The target is a CMP/dCMP-type deaminase domain-containing protein from Strongyloidea.

Target sequence: MNAADHEHMKLAVKEACDGVNLGDGGPFGAAIVRDGNVIATGHNMVLVTNDPTMHAEVVAIRNACKKIGTYMHGLKRIRL

Starting minibinder: MRRLEIFDEDGNEILSMEYEDGVYKVIISLSLDEGPYVYVNLKLDPNVSPEEIFDELTSVPKFTEEEKKQIKDFLEQ

A model of the two together, with the target as the first chain:
């Protein structure tokens, strides 16, 4: 991981910590990065939502889609 | 520190995972050119099993069976 990756990772760590401290879900956090910029973050919300699909990356992707106003094109490794 | 790197058949890095001091830090490539990356961070919890971590990491990204084995083997170290 390079220096930029470590900076983005700090935001994912903070999300994970916030989620656990709030009781929202398990100790998982995520950050969505595009062109070196953090677009959105999220943490596991399975417990607070009673939704077993609300994993950290799902929450973060949903937040990114809301911010950019569309389904994210080019998500090659995510096959829904 | 332990590290796992997974590449696709074209040599593009699709996963980079580091473990240090009970924390997993994961970078997953969601697009080859301009797409967002997903960073997943896991705190050490004696009650969080490798299976739970695996389920979290693979909930959205699709991996081949070979890639899943590499991830699982890394988590079980």
């Amino acid at each position: 991981m390079n220096a930029a990756d470590h900076e983005h990772m700090k935001l994912a760590v903070k999300e994970a910590c916030d989620g656990v401290n709030l009781g929202d879900g398990g100790p998982f956090g995520a950050a969505i990065v595009r062109d070196g910029n953090v677009i959105a973050t999220g943490h596991n919300m399975v417990l607070v939502t009673n939704d077993p699909t609300m994993h950290a990356e799902v929450v973060a992707i949903r937040n990114a889609c809301k911010k950019i106003g569309t389904y994210m094109h080019g998500l090659k490794r995510i096959r829904l | 520190m332990r590290r796992l790197e997974i590449f696709d058949e074209d040599g593009n890095e699709i996963l980079s995972m580091e473990y240090e001091d009970g924390v997993y830090k994961v970078i997953i490539s969601l697009s080859l050119d301009e797409g967002p990356y997903v960073y997943v961070n896991l705190k050490l919890d004696p009650n969080v099993s490798p299976e739970e971590i695996f389920d979290e990491l693979t909930s959205v990204p699709k991996f081949t069976e070979e890639e899943k084995k590499q991830i699982k083997d890394f988590l079980e170290q």

All structures and binding effects described here are computed predictions, not measurements.

## Trial 1: D55Q and E67Y

Modelling D55Q with E67Y suggests poorer binding than the starting design, which remains the current lead. In the binder's first helix, Q55 gains a backbone hydrogen bond to target H55. In the second, E67 had a salt bridge with target R77, whereas Y67 finds no steady partner. Losing that charge pair may contribute, but binder N41 also loses its backbone bond to target G29.

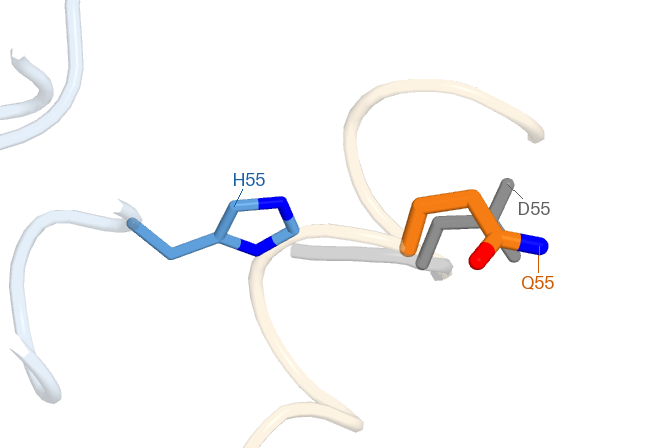
D55Q beside target H55, with the old side chain gray, the new one orange and target residues blue. Dashes in these pictures mark polar contacts in a single prediction; some don't hold up in repeat predictions, and the text doesn't count them.

## Trial 2: N41L and E56Y

Against the current lead, N41L with E56Y is predicted to lose on binding, so both are dropped. On the binder's fourth strand, L41 keeps target V13 but lets go of A12. In the first helix, Y56 replaces a like-charge encounter with target E57 by a hydrogen bond, yet loses the bond to target N44. Relieving an apparent repulsion does not guarantee a net gain.

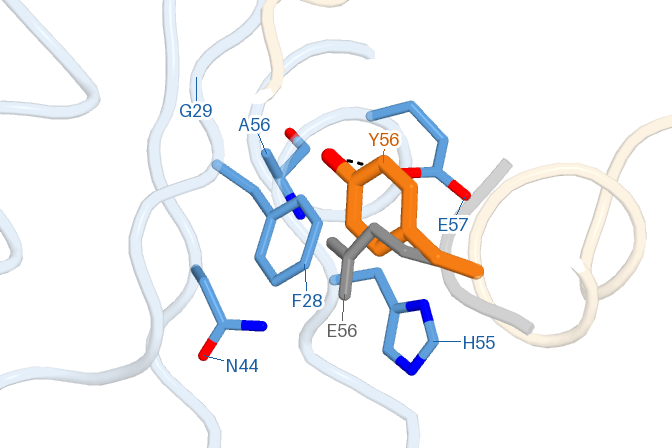
E56Y among target F28, N44, H55, A56 and E57.

## Trial 3: Y39F and N41D

The modelled complex bearing Y39F and N41D is about as tight as the current lead's, and neither is kept. Both fourth-strand positions retain their packing and backbone bonds. Lacking the hydroxyl, binder F39 cannot hydrogen-bond to target D5, but still lies against D5, H8, M9 and V33. The ring therefore seems to matter more than its hydroxyl.

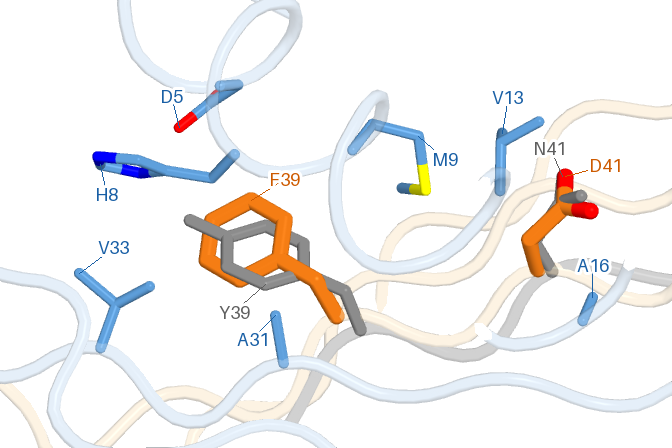
Y39F and N41D with target D5, H8, M9, V13 and V33.

## Trial 4: L42V and K43D

Evaluated together, L42V and K43D help predicted binding and are carried forward. On the binder's fourth strand, V42 rests against target F28 as leucine did. D43 trades lysine's contact with target C17 for a backbone hydrogen bond with target P27. Valine's preference for strands could support this longer pairing, though neither mutation is tested alone.

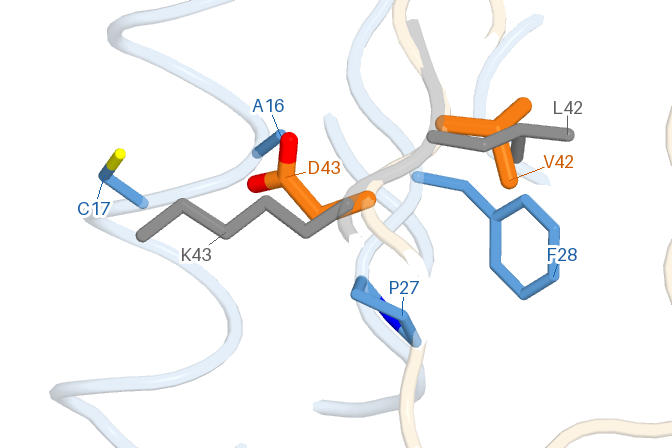
L42V and K43D near target C17, P27 and F28.

## Trial 5: V60T and K62E

With V60T and K62E in place, the binder is expected to bind about the same, so the current lead stands. In this binder loop, V60 packed against target E57, V58 and I78, while the more polar T60 only grazes the surface. E62 retains a backbone bond to target R77 but loses lysine's packing there and on R79. These contacts appear dispensable, or are offset elsewhere.

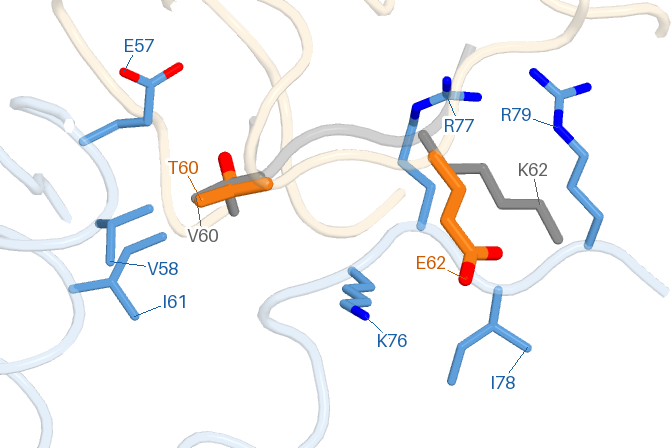
V60T and K62E with target E57, V58, I61, R77, I78 and R79.

## Trial 6: P46Y

Modelling P46Y suggests better binding, and it joins the current lead. The binder's loop proline had no lasting target contact, whereas tyrosine reaches target V20 and P27. Covering this nonpolar patch with a broad ring plausibly explains the gain, even though binder L30 and D43 lose backbone bonds to the target.

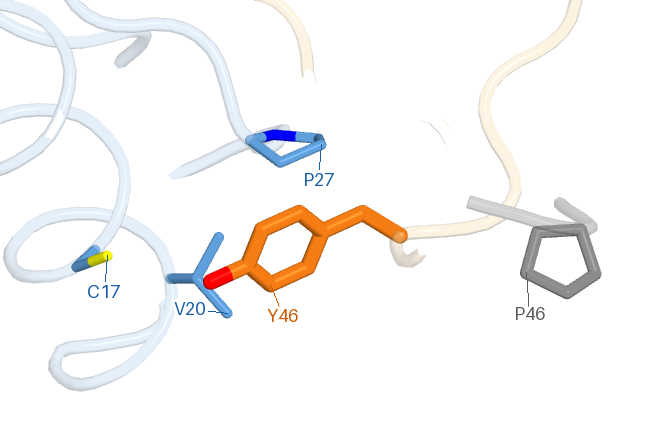
P46Y near target C17, V20 and P27, with the old binder laid onto the new pose.

## Trial 7: P36E

Against the current lead, P36E wins on predicted binding and is kept. On the binder's fourth strand, proline touched target I32, R34 and M72. Glutamate forms a salt bridge with target R34, contacts H73 and hydrogen-bonds to the G74 backbone. Neighbouring binder G35 also pairs with the backbone of target D35. The benefit could come from the polar contacts, from freeing the strand of proline, or both.

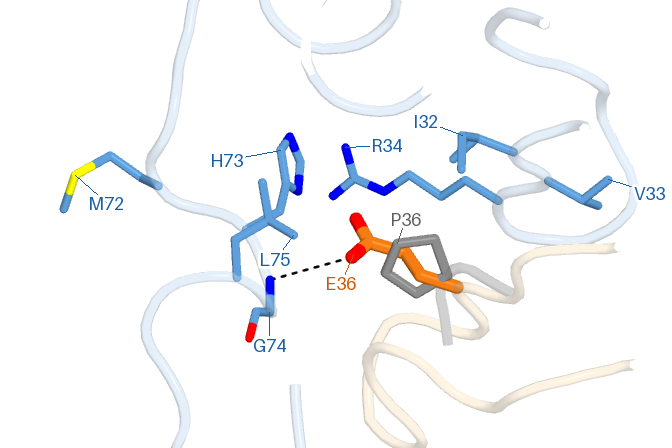
P36E among target I32, R34, M72, H73 and G74.

## Trial 8: E34W and Y37W

The complex bearing E34W and Y37W is predicted to be far looser than the current lead's, and the pair is discarded. Binder loop residue 34 swaps a hydrogen bond to target H73 for contacts with I68, T70 and Y71. Binder W37 meets target I32 and I61 but loses its strand pairing with V33. The pose shifts, suggesting that the bulky rings find new contacts at the expense of the existing fit.

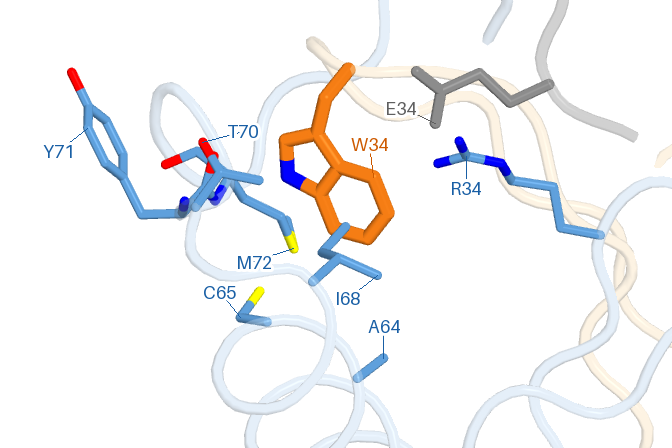
E34W near target I68, T70 and Y71, with the old binder laid onto the new pose.

## Trial 9: S31T and Y46L

Evaluated together, S31T and Y46L hurt predicted binding badly, so neither stays. Residue 31, on the binder's third strand, only brushes the target either way. Binder L46 gives up tyrosine's hold on target V20 and P27. Leucine is hydrophobic but perhaps too short to reach them, although T31 may share the blame.

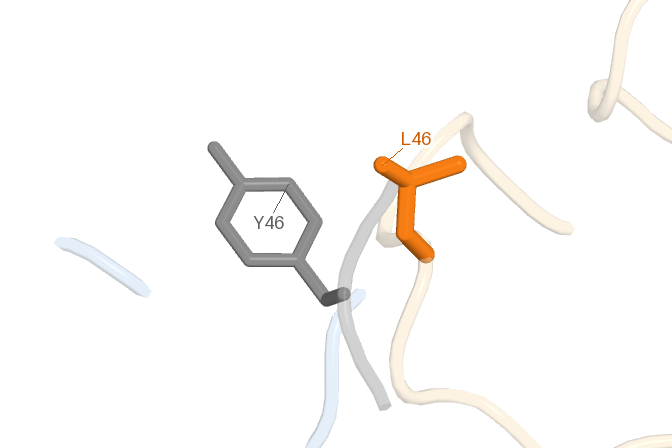
Y46L with the old binder laid onto the new pose and no target residue close enough to draw.

## Trial 10: Y39N and Y46W

With Y39N and Y46W in place, the binder is expected to bind far worse, and the current lead is unchanged. Small, polar N39 loses the ring's packing against target D5, H8, M9 and V33, and its backbone partner moves from target A31 to V33 as the pose shifts. Binder W46, though aromatic, makes no stable contact. Both tyrosine sites are lost together, so their costs cannot be separated.

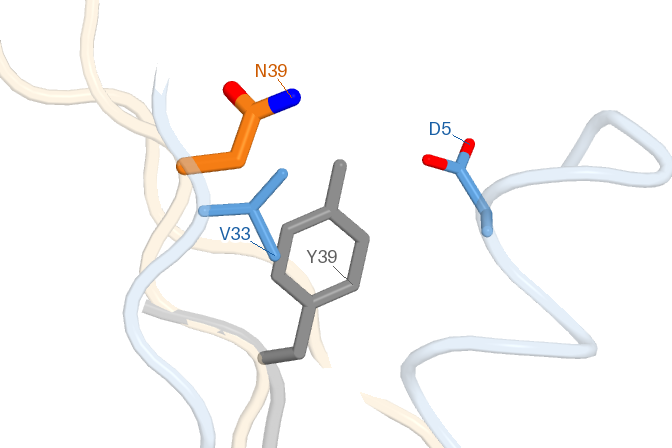
Y39N near target D5 and V33, with the old binder laid onto the new pose.

## Trial 11: G35K and E36L

Modelling G35K with E36L suggests better binding, and both are adopted. On the binder's fourth strand, K35 gains a salt bridge with target D5 and switches backbone partner from target D35 to V33. Binder L36 gives up the salt bridge to target R34 and lies against E57, so glutamate is evidently not required here. Because the pose shifts, the gain may reflect the overall fit more than any one contact.

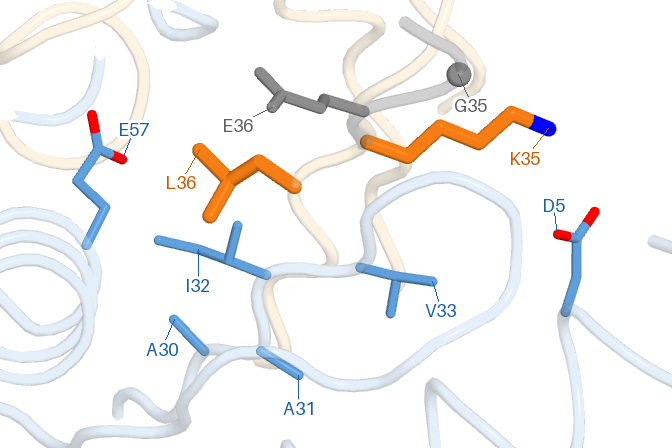
G35K and E36L with target D5, V33 and E57, the old binder laid onto the new pose.

## Trial 12: E56L

Against the current lead, E56L loses heavily on predicted binding and is rejected. Leucine still touches target F28 and H55, but its side chain cannot accept glutamate's hydrogen bond from the target A56 backbone. Binder L44, V48 and I53 also lose packing contacts. Glutamate probably helps seat the first helix through both shape and polarity, since tyrosine kept the A56 bond in trial 2 and that pair still fared worse.

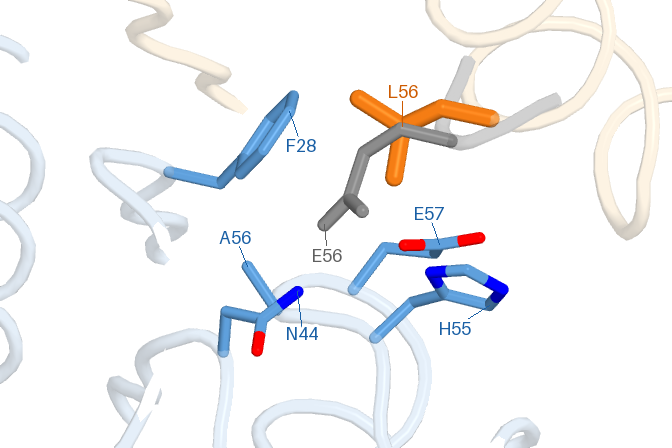
E56L among target F28, N44, H55, A56 and E57.

## Trial 13: V60T

The modelled complex bearing V60T alone is about as tight as the current lead's, so valine stays. Similarly shaped but more polar, binder T60 keeps target I61 while losing E57 and V58. As in trial 5, this loop position seems tolerant of the swap.

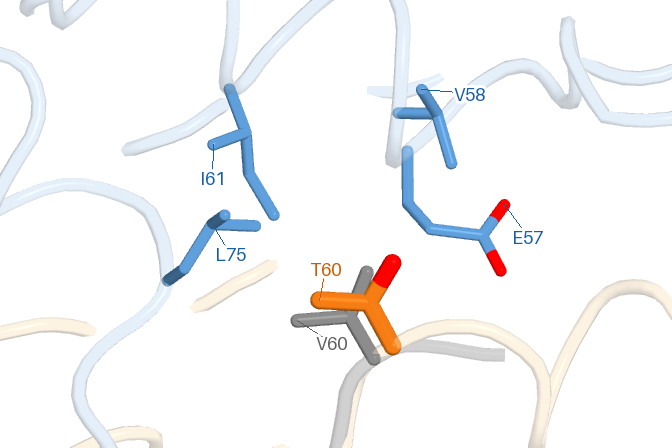
V60T near target E57, V58, I61 and L75.

## Trial 14: V23Q and V60T

Evaluated together, V23Q and V60T neither help nor hurt predicted binding, and are not retained. Position 23, on the binder's third strand, has no steady target partner before or after, and T60 again keeps only target I61. Binder Y46 loses contact with target G26 and P27, perhaps offset by binder V40 reaching P27.

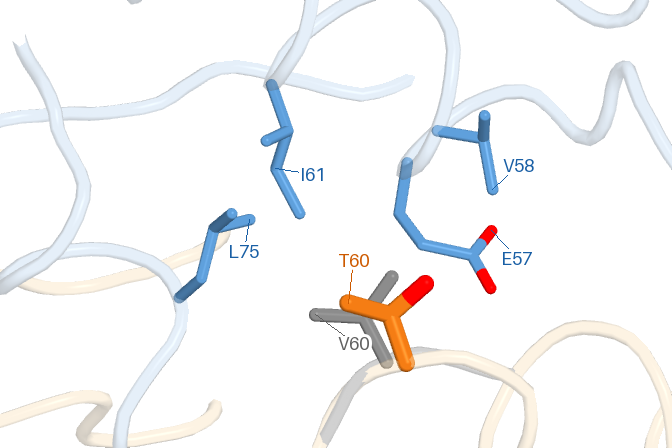
V60T with target E57, V58, I61 and L75.

## Trial 15: V23Q and K25N

With V23Q and K25N in place, the binder is expected to bind better, and this becomes the current lead. On its third strand, Q23 still makes no steady contact, and the shorter N25 keeps target M9 but loses M1. These local contacts do not explain the gain. The pose shifts, however, and target D35 exchanges a like-charged neighbour, binder D33, for a salt bridge with binder K35, which may help.

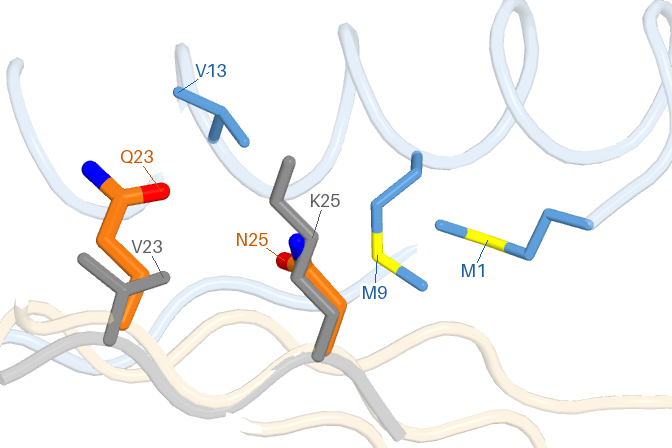
V23Q and K25N with target M1, M9 and V13.

## Trial 16: E34D and E67A

Modelling E34D with E67A suggests unchanged binding, so neither is kept. Either acid at binder loop position 34 only skims target R34 and D35. Binder A67 loses the second helix's salt bridge to target R79 without evident cost, which cautions against blaming trial 1 on a lost charge pair alone.

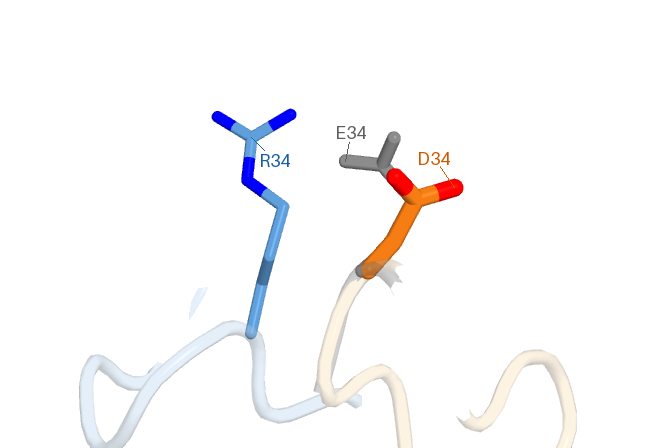
E34D beside target R34.

## What the predictions favor

The best design is that of trial 15, carrying V23Q, K25N, G35K, P36L, L42V, K43D and P46Y. It is predicted to bind far better than the start, with a confidently modelled interface.

Final sequence: MRRLEIFDEDGNEILSMEYEDGQYNVIISLSLDEKLYVYVNVDLDYNVSPEEIFDELTSVPKFTEEEKKQIKDFLEQ

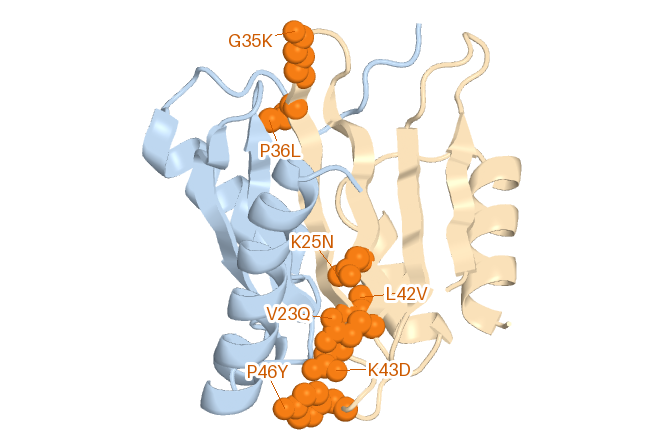
The final complex, with the target pale blue, the binder pale orange and side chains that differ from the start as orange spheres.

The predictions favor a binder strand whose backbone at positions 35, 37, 39, 41 and 43 pairs with target D35, V33, A31, G29 and P27. Around it, they favor an aromatic ring at binder 39 against target H8 and M9, tyrosine at 46 over target V20 and P27, and glutamate at 56 beside target N44 and A56, despite nearby E57. Binder K35 with L36, V42 with D43, and Q23 with N25 are supported as pairs. Threonine at binder 60 and alanine at 67 appear tolerated.

The models argue against leucine at binder 56, paired tryptophans at 34 and 37, and combinations that strip the packing from 39 or 46. Added bulk or hydrophobicity seems useful only where it reaches a matching surface and leaves the binder's strand paired with the target.